The starting design is an antibody Fv, with a heavy chain (HC) and a light chain (LC), set against a BRCT domain of DNA topoisomerase 2-binding protein 1-A from Xenopus laevis. All structures and binding outcomes here are in silico predictions, not measurements.

Target: VYNMAMADVTISCTSLDKETREDVHHYVQIMGGCVYRDLNVSVTHLIAGEVGSKKYLVAASLEKPILLPSWVKELWEKSNQRIIRYSDV

Starting design: VH: QVQLVQSGSEVKKPGASVKVSCKASGYTSGNYYISWVRQAPGQGLEWMGWIYSDGGMAKYGNNLQGRVTVTTDTSTATAYMEVRSLTSDDTAVYYCARRPLLPKYKGDEVWGQGTLVTVSS VL: DVVMTQSPLSLPVTLGQPASISCRSSQSLVDDDGVSWLNWFQQRPGQSPRRLIYKASNRDSGVPDRFSGSGSGTTFTLKISRVEAEDVGIYYCMQDYHSPRTFGQGTKVEIK

Numbering is sequential along each chain and follows no antibody scheme. Binder residues carry HC or LC, and unprefixed residues belong to the target.

The LC covers the target's T14 to R21 stretch, where a loop runs into a helix. LC W37 lies against S15, L16 and D17, LC Y97 against D17 and K18, and LC D32 and LC D33 pair with R21 and K55. The HC rests on V51, L68 and P69 and forms salt bridges with E19, D23 and E50.

## Variant 1: HC L102F

Problem: How does HC L102F affect the predicted favourability of binding?

Solution: It is essentially unaffected, and the starting design stays. In CDR-H3, the leucine packs against V51 and L68. Phenylalanine keeps both and also reaches A48, Y56 and I66. Elsewhere, HC M57 picks up D23, while the backbone of HC G56 loses its hydrogen bond to K73. This largely hydrophobic patch seems to have room for a ring without rewarding it.

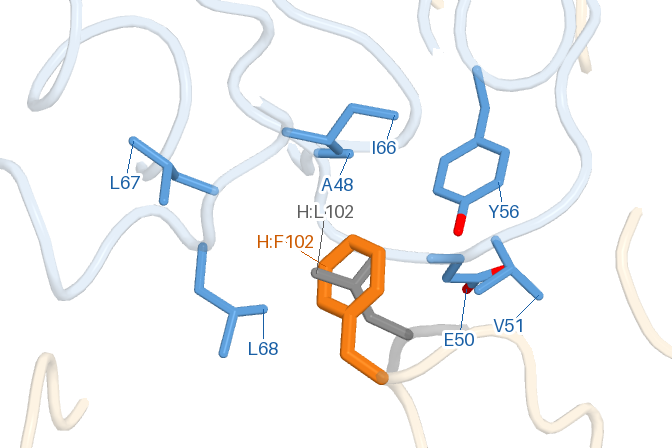
HC L102F beside target A48, E50, V51, Y56, I66, L67 and L68, with the old side chain gray, the new one orange and the target's residues blue. Dashes in these pictures mark polar contacts in a single prediction; the text goes by what most predictions agree on, which may be fewer bonds.

## Variant 2: LC W37Y

Problem: What is your best estimate: does LC W37Y strengthen, weaken or preserve binding?

Solution: It weakens it greatly, by this estimate, and is dropped. The CDR-L1 tryptophan spans S15, L16 and D17. Tyrosine packs only against S15, though it hydrogen-bonds to the L16 backbone. LC D32 also stops packing against R21, and the HC G56 bond to K73 goes. The smaller ring probably cannot cover this loop as the broad indole does.

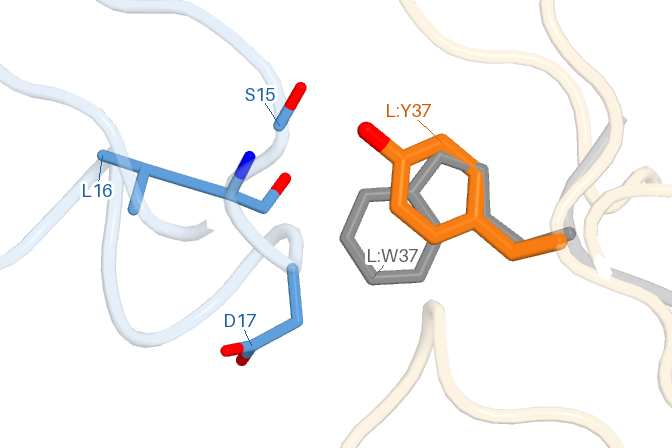
LC W37Y with target S15, L16 and D17.

## Variant 3: LC D33E

Problem: Is LC D33E likely to harm binding?

Solution: No, it is predicted to help, and it is carried forward. The CDR-L1 aspartate hydrogen-bonds to T14 and forms a salt bridge with target K55. Glutamate keeps the T14 bond, adds one to the S15 backbone, and packs against T14 and K55. Its extra methylene plausibly gives the reach to fit the loop, outweighing the loss of the salt bridge. The HC G56 bond to K73 disappears here too, so it seems dispensable.

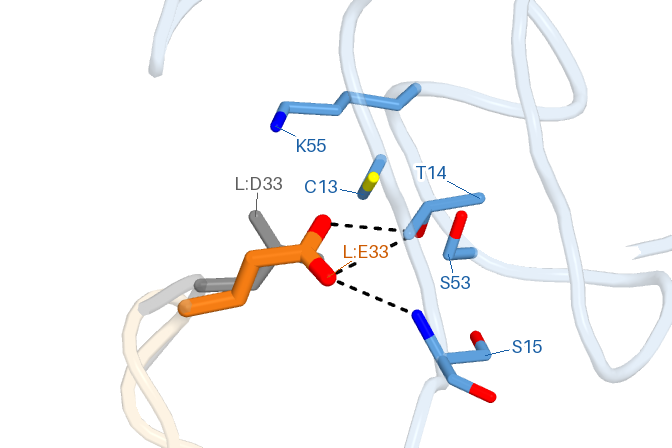
LC D33E with target C13, T14, S15, S53 and K55.

## Variant 4: HC M57Q

Problem: A colleague thinks HC M57Q binds more poorly than the best design so far. Do the predictions agree?

Solution: No, predicted binding is comparable, and methionine stays. In the best design so far, this CDR-H2 residue packs against P69 and K73. The more polar glutamine only grazes D23 and K73. Since giving up that packing costs little, it probably contributes little.

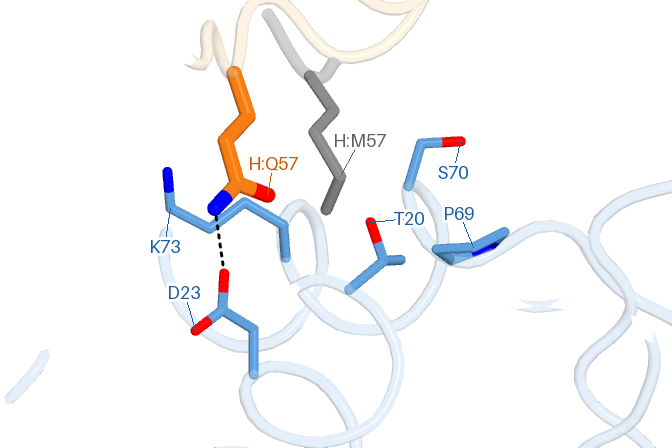
HC M57Q with target T20, D23, P69, S70 and K73.

## Variant 5: LC D32K

Problem: Classify binding after LC D32K as increased, decreased or unchanged.

Solution: Decreased, by prediction, so aspartate is kept. This CDR-L1 residue packs against R21 and forms a salt bridge with it. Lysine still packs there but sets one positive charge beside another, and LC Y97 loses its own hydrogen bond to R21. Trading attraction for repulsion is the likely cost.

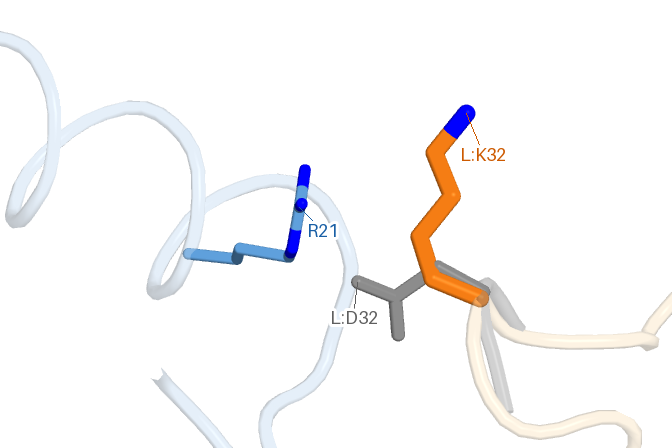
LC D32K with target R21.

## Variant 6: LC Y97V

Problem: What does LC Y97V do to the computed favourability of binding?

Solution: It goes down sharply, and the mutation is set aside. The CDR-L3 tyrosine packs against D17 and K18, hydrogen-bonds to R21, and makes a backbone-to-backbone hydrogen bond with K18. Valine keeps the backbone bond and the K18 packing, and LC H98 now packs against K18 too. The D17 and R21 contacts are lost, presumably because they need the long ring and its hydroxyl.

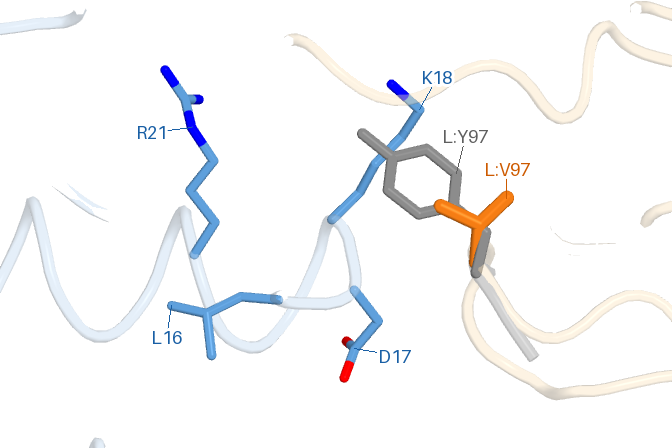
LC Y97V with target L16, D17, K18 and R21.

## Variant 7: LC E33Y

Problem: Would you estimate that LC E33Y strengthens, weakens or preserves binding?

Solution: It weakens it by a wide margin, on this estimate, so glutamate remains. Tyrosine hydrogen-bonds to target K55 and to the backbones of C13 and R37, and packs against R37 and K55. However, it gives up the glutamate's bonds to T14 and S15, and LC D32 no longer packs against R21. The new contacts apparently cannot replace an acid fitted to the loop near a lysine.

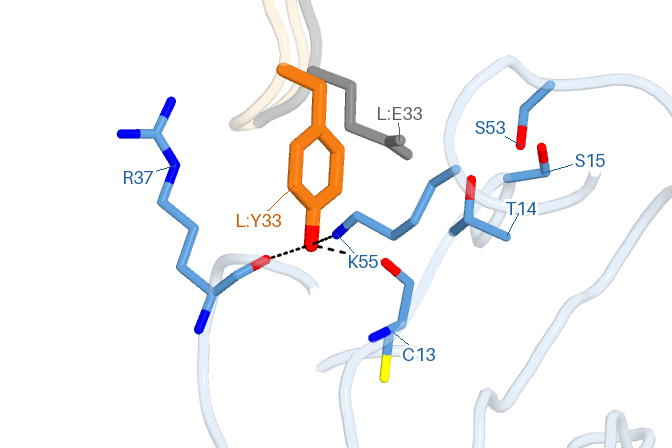
LC E33Y with target C13, T14, S15, R37, S53 and K55.

## Variant 8: HC Y105R

Problem: Should we expect HC Y105R to hurt binding?

Solution: No, it is predicted to be neutral, and it is not adopted. This CDR-H3 tyrosine has no lasting contact with the target, and arginine merely brushes V51. With neither side chain really engaged, there is probably little to gain or lose.

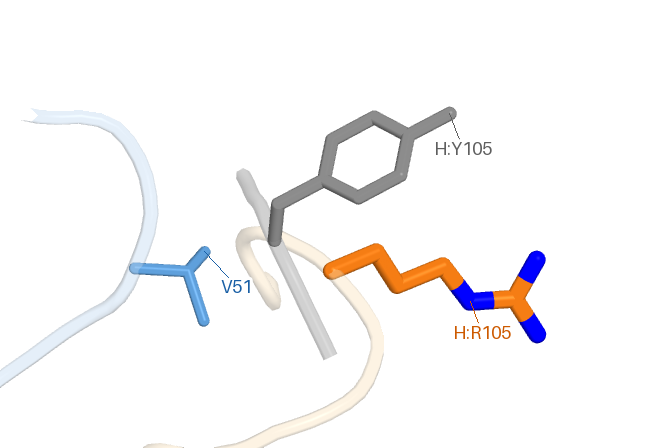
HC Y105R with target V51.

## Variant 9: LC Y97L

Problem: Is a colleague correct to expect poorer binding from LC Y97L than from the best design so far?

Solution: Yes, predicted binding is poorer, and tyrosine stays. Leucine retains only the backbone bond with K18. The packing against D17 and K18 and the hydrogen bond to R21 go, as does the packing of LC D32 against R21. As with valine, an aliphatic side chain seems unable to do the tyrosine's job. The contacts do not explain why valine fares worse.

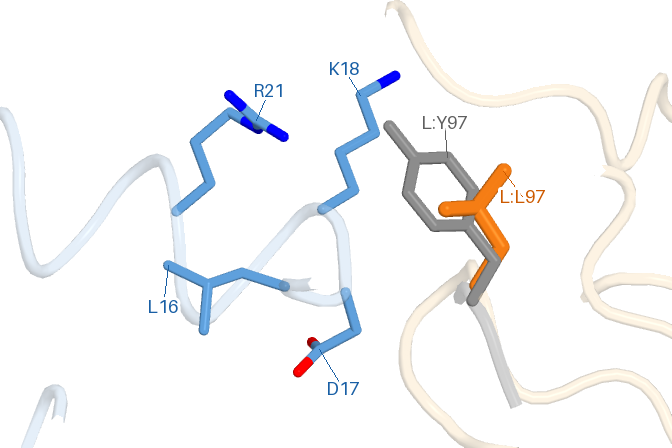
LC Y97L with target L16, D17, K18 and R21.

## Variant 10: LC S99R

Problem: Is binding increased, decreased or unchanged by LC S99R?

Solution: About unchanged in the model, so serine is retained. In CDR-L3, serine packs against E19 and hydrogen-bonds to it. Arginine keeps the packing and makes a salt bridge instead, while HC L102 gains contact with A48. E19 already pairs with HC K59 in the starting design, which may limit the value of another positive partner.

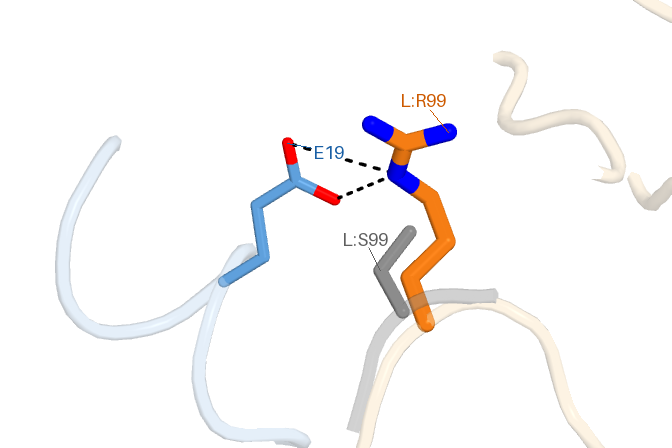
LC S99R with target E19.

## Variant 11: LC R101Y

Problem: How does the modelled favourability of binding respond to LC R101Y?

Solution: It goes up, and the mutation joins LC D33E in the best design so far. The CDR-L3 arginine hardly reaches D17, despite their opposite charges. Tyrosine packs against D17 and hydrogen-bonds to it. A rigid ring that holds a hydroxyl in place seems to serve better than a flexible charge that never quite engages.

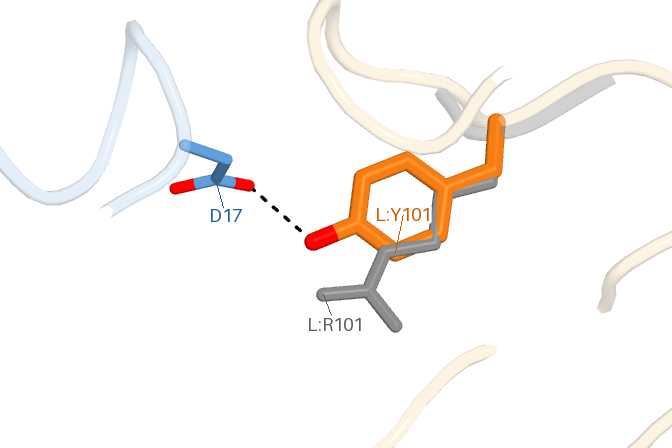
LC R101Y with target D17.

## Variant 12: LC H98N

Problem: By your best estimate, is binding strengthened, weakened or preserved by LC H98N?

Solution: Weakened, by this estimate, and histidine stays. Both side chains make only glancing contact with K18, so the contacts do not account for the result. Histidine might help shape CDR-L3 around its neighbour LC Y97, but that is conjecture.

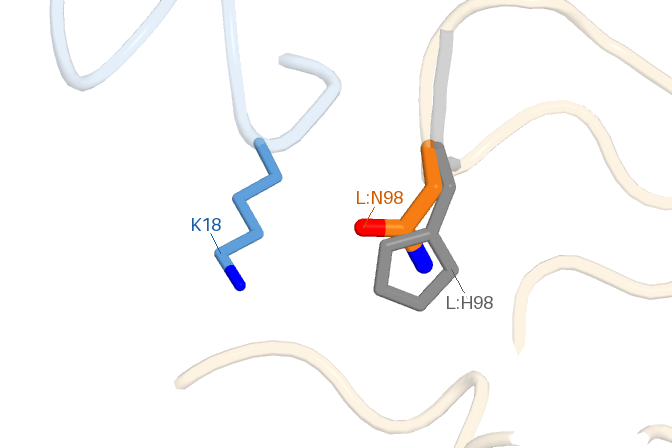
LC H98N with target K18.

## Variant 13: HC L102I

Problem: Is HC L102I likely to be harmful to binding?

Solution: Yes, it is predicted to be harmful, and leucine is kept. In the best design so far, leucine packs against E50, Y56 and L68. Isoleucine loses these and packs only against V51. Since the larger phenylalanine is tolerated in variant 1, shape is the likely issue: branching next to the backbone may keep isoleucine from extending into the patch.

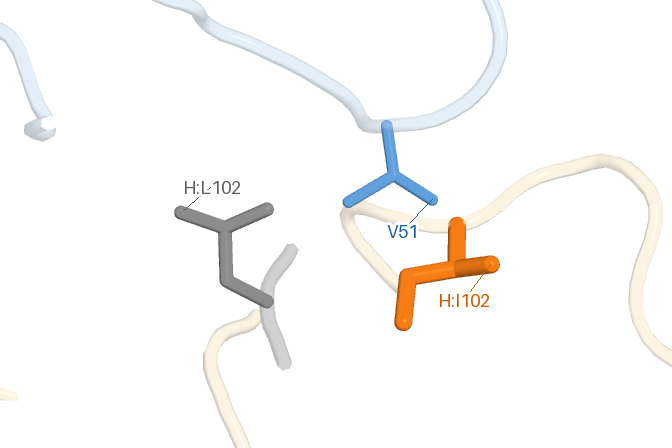
HC L102I with target V51, the old binder laid onto the new pose.

## Variant 14: HC P103S

Problem: Your colleague suspects that HC P103S binds less well than the best design so far. What is your view?

Solution: It is predicted to bind more strongly, and it is carried forward. This CDR-H3 proline only skims V51 and Y56, and serine only skims V51, so direct contacts do not explain the gain. A small residue without proline's backbone constraint may let the loop settle better.

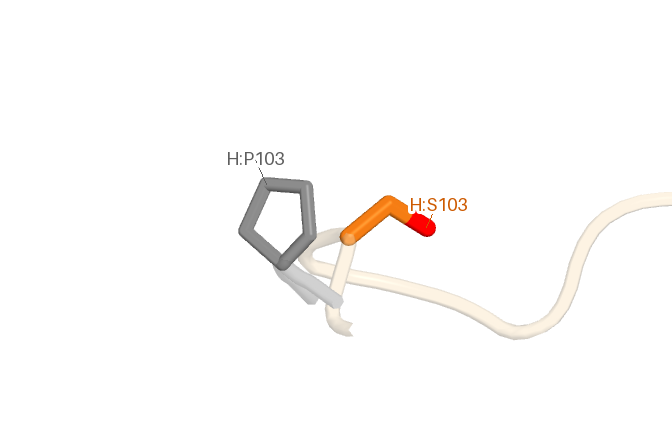
HC P103S, with no target residue close enough to be drawn.

## Variant 15: HC S103Y

Problem: Classify the effect of HC S103Y on binding as increased, decreased or unchanged.

Solution: Decreased, in the prediction, so serine stays. Tyrosine, like serine, scarcely meets V51, although HC L102 gains packing against Y56. Again the contacts offer no explanation. Serine outdoes both proline and tyrosine, which suggests that this loop position suits something small and flexible.

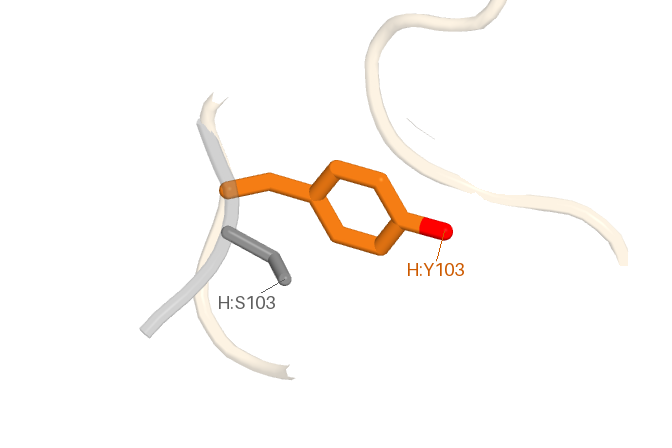
HC S103Y, with no target residue near enough to be drawn.

## The final design

The best design overall combines LC D33E, LC R101Y and HC P103S. It is predicted to bind far better than the start, and its interface is modelled with confidence.

Final design: VH: QVQLVQSGSEVKKPGASVKVSCKASGYTSGNYYISWVRQAPGQGLEWMGWIYSDGGMAKYGNNLQGRVTVTTDTSTATAYMEVRSLTSDDTAVYYCARRPLLSKYKGDEVWGQGTLVTVSS VL: DVVMTQSPLSLPVTLGQPASISCRSSQSLVDDEGVSWLNWFQQRPGQSPRRLIYKASNRDSGVPDRFSGSGSGTTFTLKISRVEAEDVGIYYCMQDYHSPYTFGQGTKVEIK

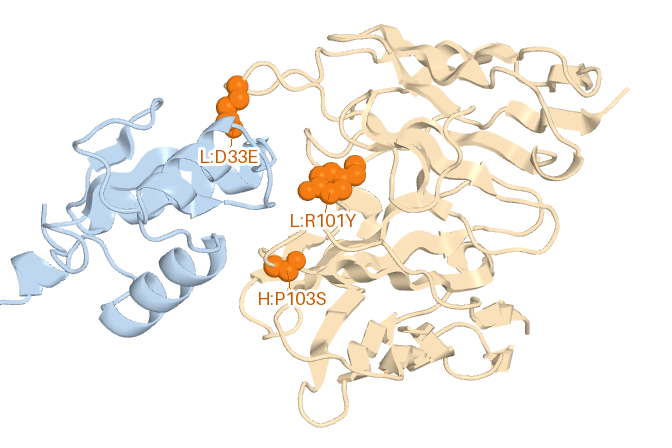
The whole final complex, with the target pale blue, the binder pale orange and the side chains that differ from the start as orange spheres.

## What this target wants

The predictions favor close coverage of the T14 to R21 stretch by aromatic and acidic side chains. The aromatics are tryptophan at LC 37 across S15 to D17, tyrosine at LC 97 against D17, K18 and R21, and tyrosine at LC 101 on D17. The acids are aspartate at LC 32 for R21 and glutamate at LC 33 for T14 and the S15 backbone. Histidine is preferred to asparagine at LC 98, for unclear reasons.

On the HC side, they favor leucine or phenylalanine at HC 102 for the patch around V51 and L68, with a small serine next door at HC 103. The final model also pairs E50 with HC R99, HC K106 and LC K55, and pairs E19 and D23 with HC K59, though no variant tests these residues. HC 57, HC 105 and LC 99 each tolerate the one substitution tried.

The predictions argue against smaller side chains at LC 37 or LC 97, a positive charge at LC 32, isoleucine at HC 102, and tyrosine at LC 33 or HC 103.